The target is gamma-glutamylcyclotransferase from Ulvibacterium: MEYLFTYGTLQENEIQLNLFKRKLKGDKDILKGYLLSKNRVYGRYPTVSKTDDTLDSVIGMAYELTPLELKKADAYEGEGYERHRVVLASGKTAWAFMERLD

The starting binder is a nanobody, numbered sequentially along its chain: EVQLQASGGGFVQPGGSLRLSCAASGSTSSIYQMGWFRQAPGKEREFVSAISLGTPNFSYYADSVKGRFTISRDNSKNTVYLQMNSLRAEDTATYYCAPRSPQLRVEEYDYWGQGTQVTVSS

Backbone model:
Amino acid sequence: MEYLFTYGTLQENEIQLNLFKRKLKGDKDILKGYLLSKNRVYGRYPTVSKTDDTLDSVIGMAYELTPLELKKADAYEGEGYERHRVVLASGKTAWAFMERLD
Amino acid sequence: EVQLQASGGGFVQPGGSLRLSCAASGSTSSIYQMGWFRQAPGKEREFVSAISLGTPNFSYYADSVKGRFTISRDNSKNTVYLQMNSLRAEDTATYYCAPRSPQLRVEEYDYWGQGTQVTVSS
Repeated sequence: MEYLFTYGTLQENEIQLNLFKRKLKGDKDILKGYLLSKNRVYGRYPTVSKTDDTLDSVIGMAYELTPLELKKADAYEGEGYERHRVVLASGKTAWAFMERLD
Repeated sequence: EVQLQASGGGFVQPGGSLRLSCAASGSTSSIYQMGWFRQAPGKEREFVSAISLGTPNFSYYADSVKGRFTISRDNSKNTVYLQMNSLRAEDTATYYCAPRSPQLRVEEYDYWGQGTQVTVSS
């Protein structure tokens, strides 16, 4: 089983049921040391970026999912995003999607 | 800067079909997905469908339109289409296209272009 930290539409029940045919088991969690950057739709994709301030954080959900389900999440997020390994405030090691740069 | 133009709306009877187009011009190199959204009078704007513009090939539909609507693309024309079949009265709305981000909820978009009106009525 893998963990996926989400801060976007993957939290929505309709999307999970569509992609995974089930509601994922998840808990609220925090990605410390990151900030959520929100940009205009036409300019940039929203992402989380590591900062030098440990007081910065992103609130989201950590979902437990299979490796096959994680591949479905990869397809849903598309080539504008890529997965990075992070350690959450709960101590879980999880994947988080971040904007693919260049 | 990218510019998006939605078109193809009209009046149609229940059970009918329409094809919407979303033509993109300007700088499109940073756009990886396109989405269709709609808003009926007095209702919140909602997601309808999305398609990847590159790899992997991916299409996604809201449950309310799944099986009736088909999204497609023609990258040589920088155009995305929404084929709407088996239209129902509840599909009546203004339809918008926009670059889609899986991280943005519909209410978080800060710009919308002109939409195209679809009216399904007997």

All structures and binding outcomes here are computational predictions, and none has been measured.

The first candidate carries the binder mutations Thr55Lys in CDR2 and Pro99Val in CDR3. Thr55 grazes target Glu79, and Pro99 packs against target Tyr42. The predicted effect is negative, so the starting design remains the template. The complex cannot be modelled reliably, but losing the proline may loosen the base of CDR3.

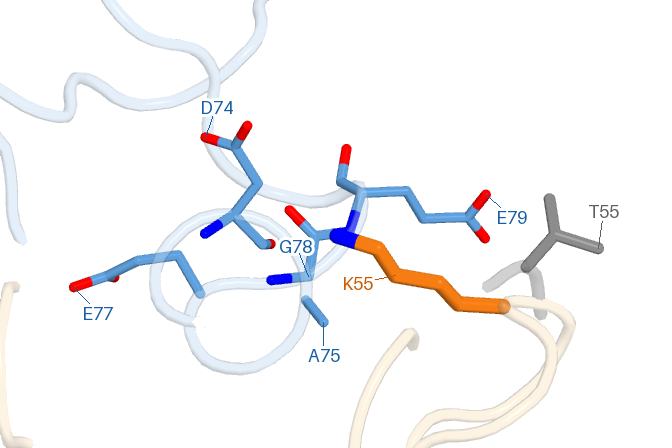
Thr55Lys overlaid on the earlier pose near target Asp74, Ala75 and Glu77 to Glu79, with the old side chain gray, the new one orange and target residues blue. Only one of the repeated predictions is pictured each time, with dashes for its possible hydrogen bonds; the text goes by what most predictions agree on, which may be fewer bonds.

Candidate 2 combines Tyr32Phe and Gln33His in CDR1. Tyr32 lies against target Tyr45, Glu79 and Gly80, with a backbone hydrogen bond to Tyr45, while Gln33 bonds to the backbone of target Tyr76. The predicted effect is neutral, and the template stands. Both replacements preserve these contacts, although binder Arg100 loses its hydrogen bond to Tyr76. The hydroxyl of Tyr32 appears dispensable.

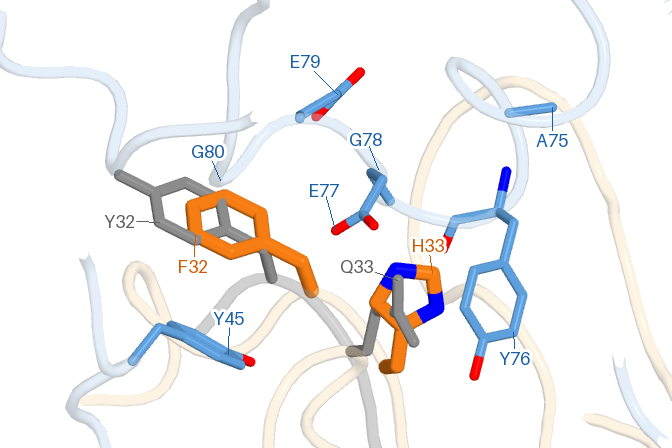
Tyr32Phe and Gln33His with target Tyr45 and Ala75 to Gly80.

Candidate 3 introduces Tyr109Leu, replacing a CDR3 ring that rests on target Val41. Its predicted effect is negative, and it is set aside. No dependable binding geometry emerges, which the modest contact with Val41 does not readily explain.

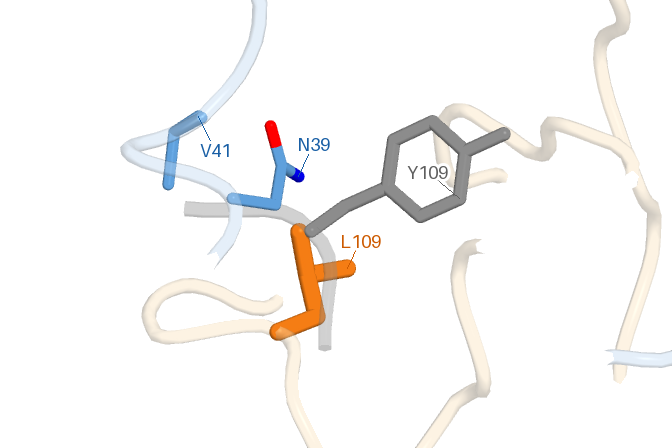
Tyr109Leu with target Asn39 and Val41.

Ser30Pro and Leu104Phe make up candidate 4. Ser30 in CDR1 brushes target Gly43 and Tyr45, and Leu104 in CDR3 sits on target Pro46. The pair has a negative predicted effect and is dropped. The binder's placement becomes uncertain; proline may distort CDR1, or the phenyl ring may be too bulky beside Pro46.

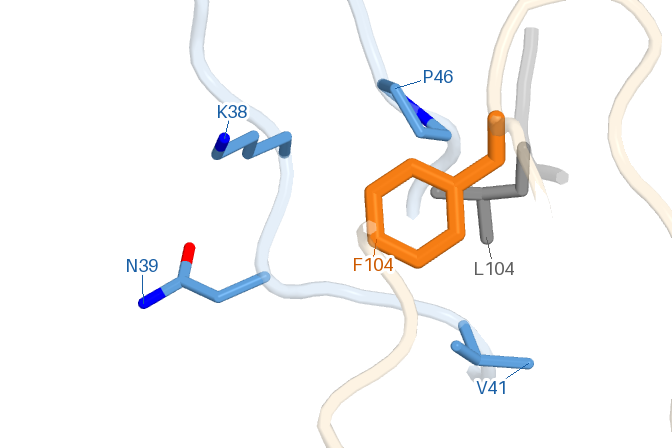
Leu104Phe with target Lys38, Asn39, Val41 and Pro46.

In candidate 5, Arg105Phe replaces a CDR3 arginine that only skims target Tyr7, Gly8, Thr9, Gln11 and Glu12. The predicted effect is positive, and this becomes the template. Phe105 packs against Gly8, Thr9 and Glu12. A flat, rigid ring probably covers the surface around the glycine better than a flexible charged chain, even with a glutamate nearby.

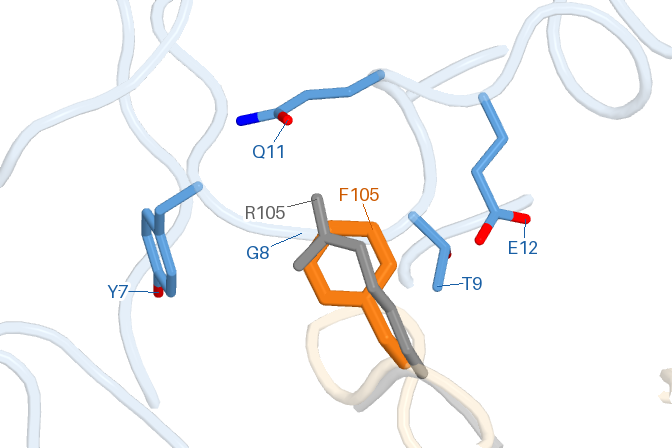
Arg105Phe with target Tyr7, Gly8, Thr9, Gln11 and Glu12.

Candidate 6 pairs Asn57Asp, at a CDR2 position without persistent target contact, with Phe105Arg, which removes the ring from target Gly8, Thr9 and Glu12. The predicted effect is strongly negative, so Phe105 stays. Asp57 also makes no lasting contact, the arginine is only loosely engaged, and binder Glu108 loses its salt bridge to target Lys38. Lost ring packing is a likely cause, though the added aspartate may contribute.

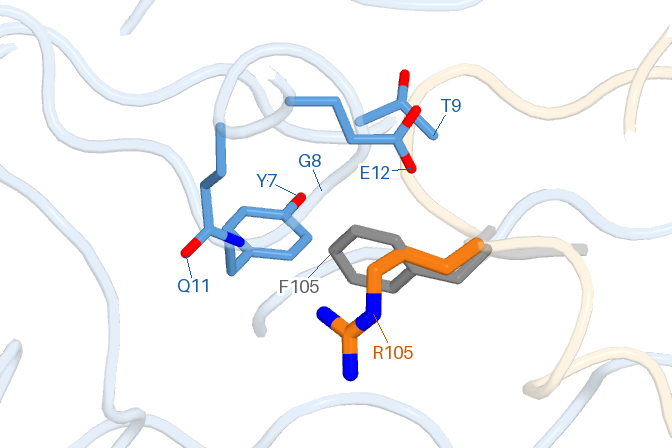
Phe105Arg with target Tyr7, Gly8, Thr9, Gln11 and Glu12.

Candidate 7 carries Phe58Leu and Pro102Asp. Phe58 in CDR2 leans on target Ala75 and Tyr76. Pro102 in CDR3 hydrogen-bonds through its backbone to target Thr9 and nestles against Tyr76, Glu77 and Tyr81. This combination is discarded, with a strongly negative predicted effect. The model finds no trustworthy pose. Aspartate would remove a backbone constraint and put negative charge near Glu77, while leucine may cover the helix less well.

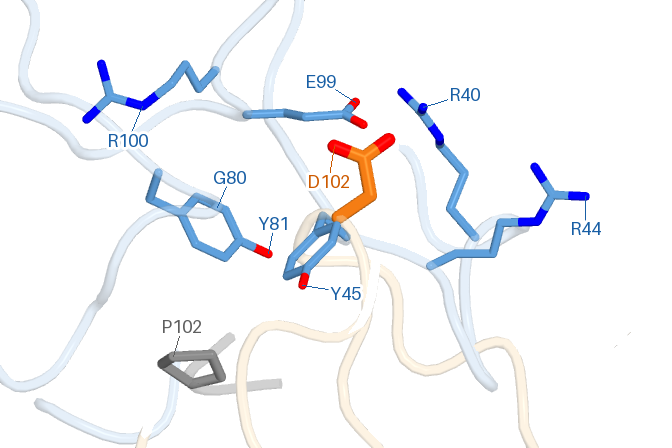
Pro102Asp overlaid on the earlier pose, with target Arg40, Arg44, Tyr45, Gly80, Tyr81, Glu99 and Arg100.

Candidate 8 tests Leu104Ala and Tyr111Trp, at CDR3 residues that contact target Pro46 and Tyr42, respectively. The predicted effect is negative, leaving the template unchanged. Ala104 still reaches Pro46, but Trp111 has no stable partner. Either the smaller nonpolar surface at 104 or the lost Tyr42 contact could be responsible.

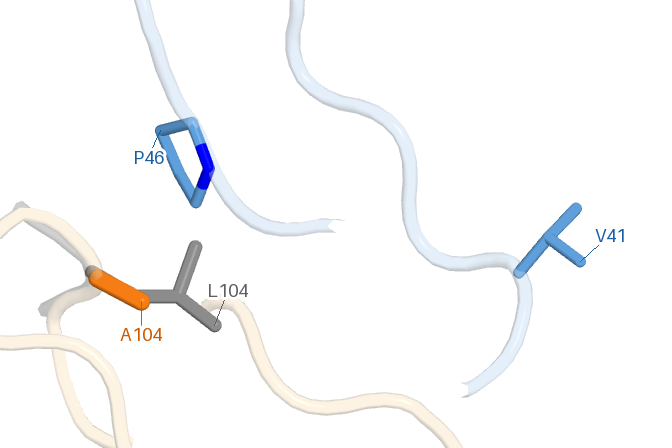
Leu104Ala with target Val41 and Pro46.

Tyr32Ser and Ser101Asp form candidate 9. Tyr32 contacts target Tyr45, Glu79 and Gly80, while Ser101 in CDR3 touches target Pro46 and hydrogen-bonds to Tyr81. Together they have a positive predicted effect, and both enter the template. Ser32 only grazes target Glu77 to Glu79, and binder Ser30 now packs against Tyr45. Asp101 keeps the serine's contacts and adds packing on Tyr81. Its carboxylate may be a better acceptor for the tyrosine hydroxyl, although neither mutation can be credited alone.

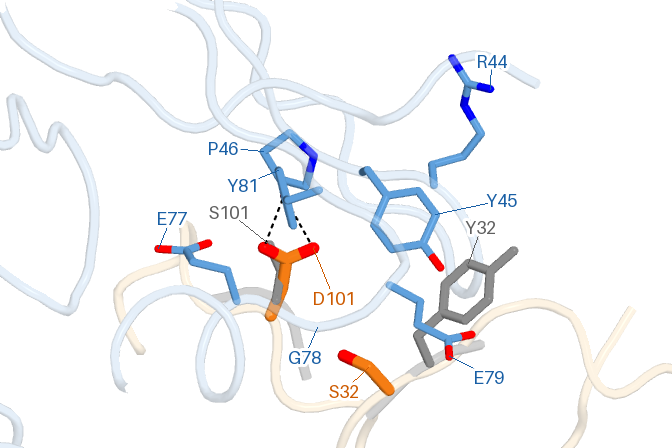
Ser101Asp and Tyr32Ser with target Arg44 to Pro46, Glu77 to Glu79 and Tyr81.

Candidate 10 adds hydroxyl groups to CDR3 through Ala98Ser and Phe105Tyr. Ala98 touches target Tyr42, and Phe105 covers target Gly8, Thr9 and Glu12. The predicted effect is strongly negative, and neither is kept. Tyr105 retains the packing and gains a hydrogen bond to the Gly8 backbone, but Ser98 and binder Leu4 and Pro99 all lose Tyr42. The new bond may not repay this disruption or the cost of stripping water from a hydroxyl.

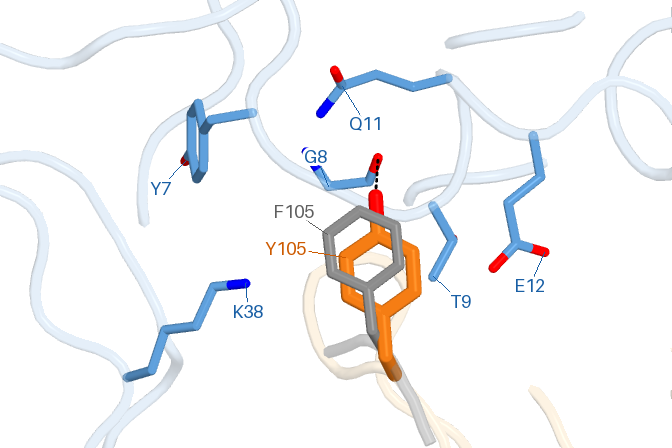
Phe105Tyr with target Tyr7, Gly8, Thr9, Gln11, Glu12 and Lys38.

In candidate 11, Ser30Lys accompanies Phe58Pro. Ser30 has packing and a backbone hydrogen bond with target Tyr45, and Phe58 rests on target Ala75 and Tyr76. A negative predicted effect leaves the template in place. Lys30 keeps the bond and packs on target Gly43, but Pro58 disengages, and binder Tyr60 shifts from target Ile15 and Asn18 to Leu19. Removing the ring at 58 plausibly unsettles this side of the interface.

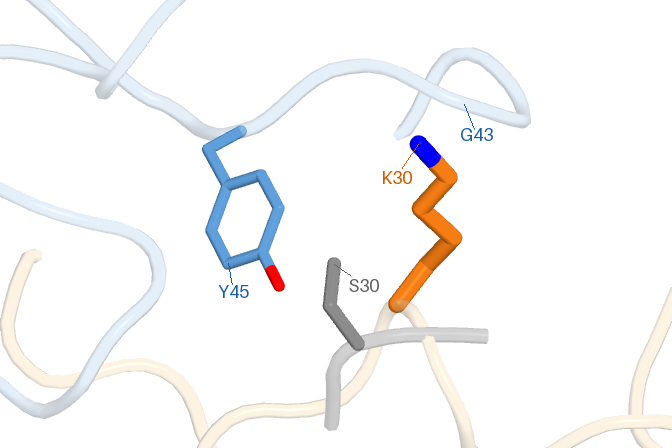
Ser30Lys with target Gly43 and Tyr45.

Candidate 12 combines Ser32Thr and Glu108Asp. Ser32 lightly touches target Glu77 to Glu79. Glu108 in CDR3 packs against target Lys38 and Arg40, forming a salt bridge with the lysine and a backbone hydrogen bond with the arginine. The predicted effect is negative, so the pair is dropped. Thr32 remains peripheral, and Asp108 keeps only the salt bridge, suggesting that side-chain length matters as well as charge.

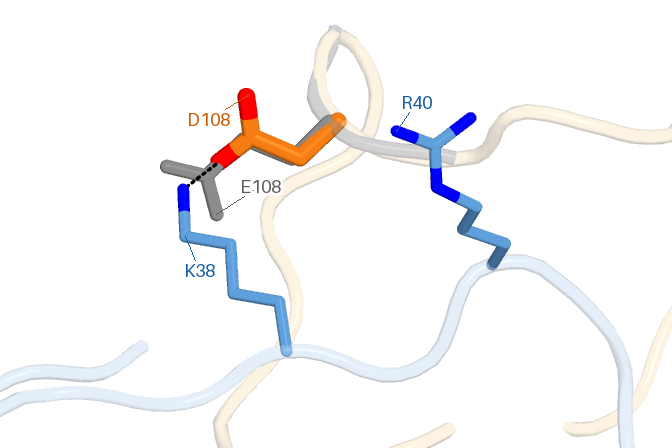
Glu108Asp with target Lys38 and Arg40.

Arg100Tyr, in candidate 13, alters a CDR3 residue in loose contact with target Thr9, Glu12, Ile15 and Tyr76. Here the predicted effect is strongly negative, and arginine is retained. No convincing complex is obtained. The light contacts do not account for this, but arginine may support the loop's shape or complement Glu12 in charge.

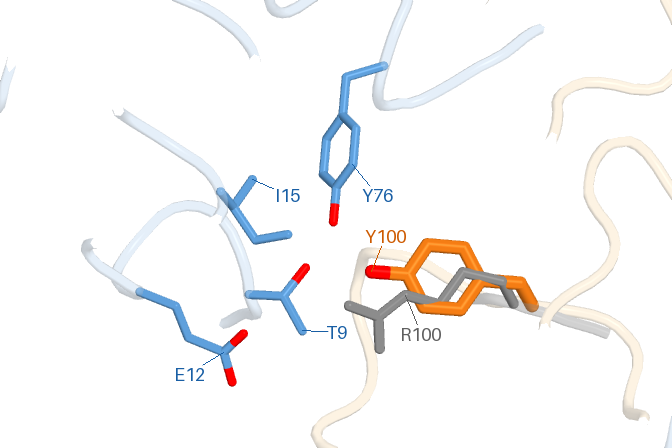
Arg100Tyr overlaid on the earlier pose, with target Thr9, Glu12, Ile15 and Tyr76.

Candidate 14 carries Glu108Met alone, replacing the glutamate that engages target Lys38 and Arg40. The predicted effect is negative, and the template holds. Met108 merely brushes Arg40, the salt bridge disappears, and binder Gln103 loses its backbone bond to Lys38. Alongside the aspartate result, this suggests that the basic patch favors both length and negative charge.

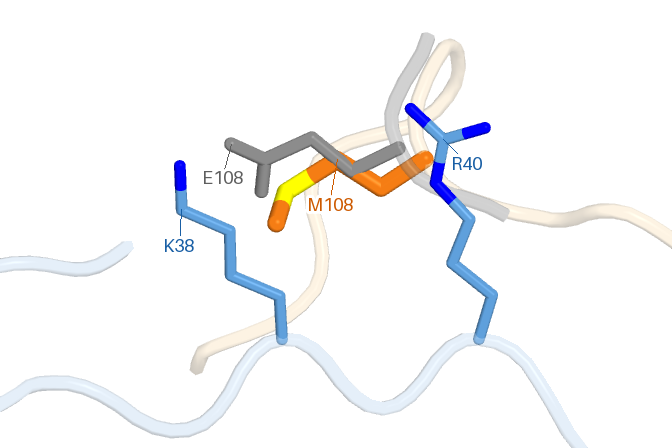
Glu108Met with target Lys38 and Arg40.

Candidate 15 introduces Ser30Trp and Tyr109Ile. Ser30 packs and bonds with target Tyr45, whereas Tyr109 by now only grazes target Arg40. The predicted effect is positive, making this the new template. Trp30 preserves the backbone bond to Tyr45 and packs against Arg40, as does binder Tyr111. Ile109 makes no lasting contact, and binder Leu4, Ala98 and Pro99 leave target Tyr42. Aromatic rings suit an arginine's flat, charged end and may explain the gain, though the tryptophan is not tested alone.

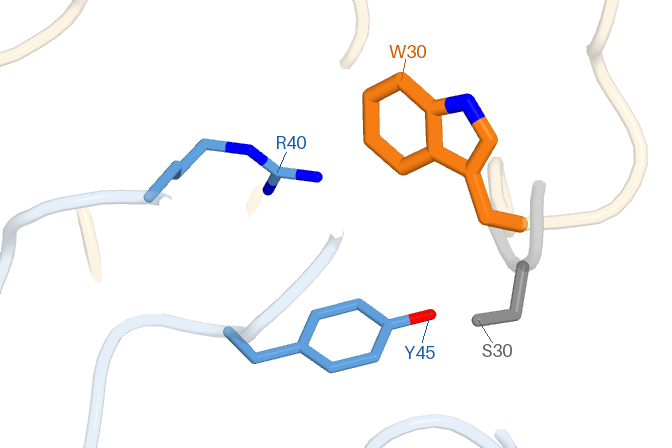
Ser30Trp with target Arg40 and Tyr45.

Asp101Tyr and Tyr111Asp define candidate 16. Asp101 packs on target Pro46 and Tyr81 and hydrogen-bonds to the latter, while Tyr111 lies against target Arg40. The exchange has a negative predicted effect and is not adopted. Asp111 forms a salt bridge with Arg40, but Tyr101 also moves to Arg40, abandoning Pro46 and Tyr81. The large ring probably does not fit where aspartate sits.

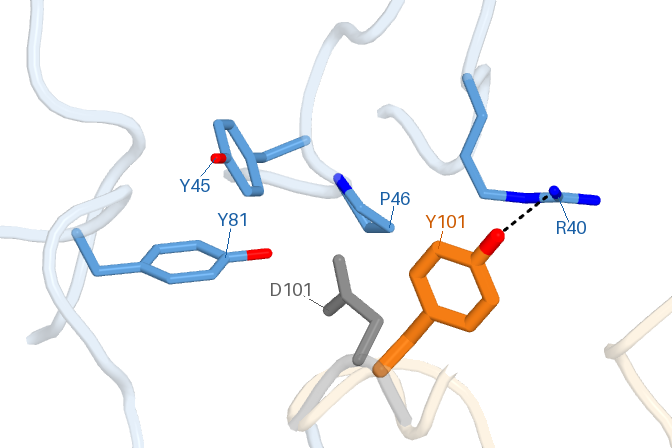
Asp101Tyr with target Arg40, Tyr45, Pro46 and Tyr81.

Candidate 17 joins Phe58Tyr with Pro102Gln. Phe58 contacts target Ala75 and Tyr76, and Pro102 bonds to target Thr9 while packing on Tyr76 and Glu77. The predicted effect is strongly negative, so the template is unchanged. Both replacements keep these contacts and add hydrogen bonds to the target backbone, Tyr58 at Tyr76 and Gln102 at Tyr76 and Glu77. However, binder Trp30 and Gln33 lose their bonds to Tyr45 and Tyr76. The new groups may displace existing bonds while sacrificing proline's rigidity.

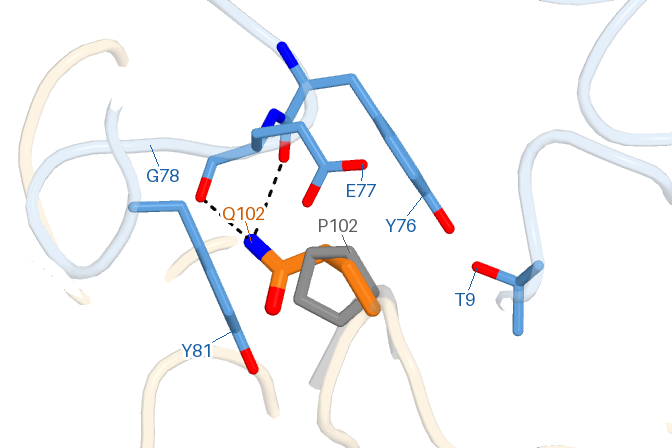
Pro102Gln with target Thr9, Tyr76, Glu77, Gly78 and Tyr81.

Candidate 18 tests Asp101Ser with Gln103Arg. Asp101 engages target Pro46 and Tyr81. Gln103, also in CDR3, packs among target Tyr7, Pro46 and Tyr81, bonding to Glu77 and, through backbone, to Lys38. With a strongly negative predicted effect, the pair is discarded. Arg103 keeps the packing and forms a salt bridge with Glu77, but the Lys38 bond is lost, and Ser101 rests only on target Tyr45. The salt bridge apparently cannot offset these losses.

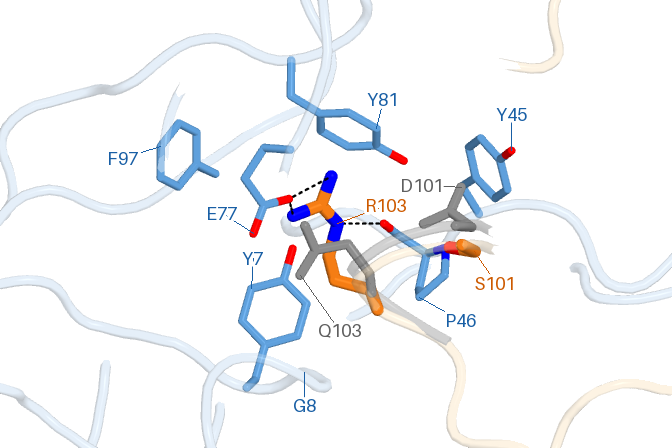
Gln103Arg and Asp101Ser with target Tyr7, Gly8, Tyr45, Pro46, Glu77, Tyr81 and Phe97.

In candidate 19, Leu104Trp enlarges the side chain lying against target Lys38 and Pro46. The predicted effect is strongly negative, and leucine stays. Trp104 keeps Pro46 but trades Lys38 for Arg40. Considered with the phenylalanine and alanine candidates, this suggests a space suited to a medium aliphatic residue.

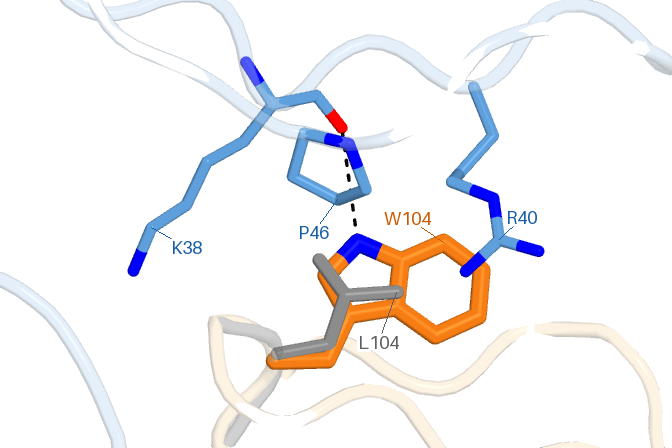
Leu104Trp with target Lys38, Arg40 and Pro46.

The best design overall is candidate 15, carrying Ser30Trp, Tyr32Ser, Ser101Asp, Arg105Phe and Tyr109Ile. Its interface is modelled with confidence, and its predicted binding is much better than that of the starting nanobody.

Its sequence is: EVQLQASGGGFVQPGGSLRLSCAASGSTSWISQMGWFRQAPGKEREFVSAISLGTPNFSYYADSVKGRFTISRDNSKNTVYLQMNSLRAEDTATYYCAPRDPQLFVEEIDYWGQGTQVTVSS

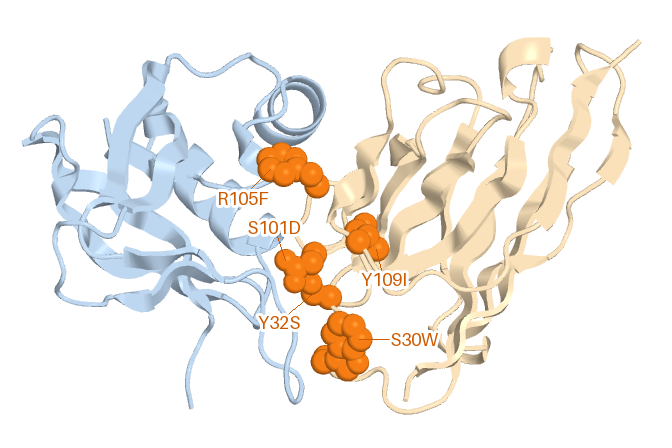
The whole final complex, with the target pale blue, the binder pale orange and side chains that differ from the start shown as orange spheres.

The predictions favor a binder anchored through CDR3. It has a small hydrogen-bond acceptor at 101 for target Tyr81, proline at 102 by target Thr9 and Tyr76, and glutamine at 103 reaching target Glu77. Single mutations give the clearest support for phenylalanine at 105 over target Gly8 and Thr9, leucine at 104 against target Pro46, glutamate at 108 for target Lys38, and retaining arginine at 100.

Paired mutations more tentatively favor aromatic residues at binder positions 30 and 111 against target Arg40, serine at 32, and phenylalanine at 58 on target Ala75 and Tyr76. The predictions disfavor large rings at 100, 101 and 104, polar replacements for Pro102, and shortening or neutralizing Glu108. They also caution against adding a hydrogen bond or salt bridge at the expense of established contacts.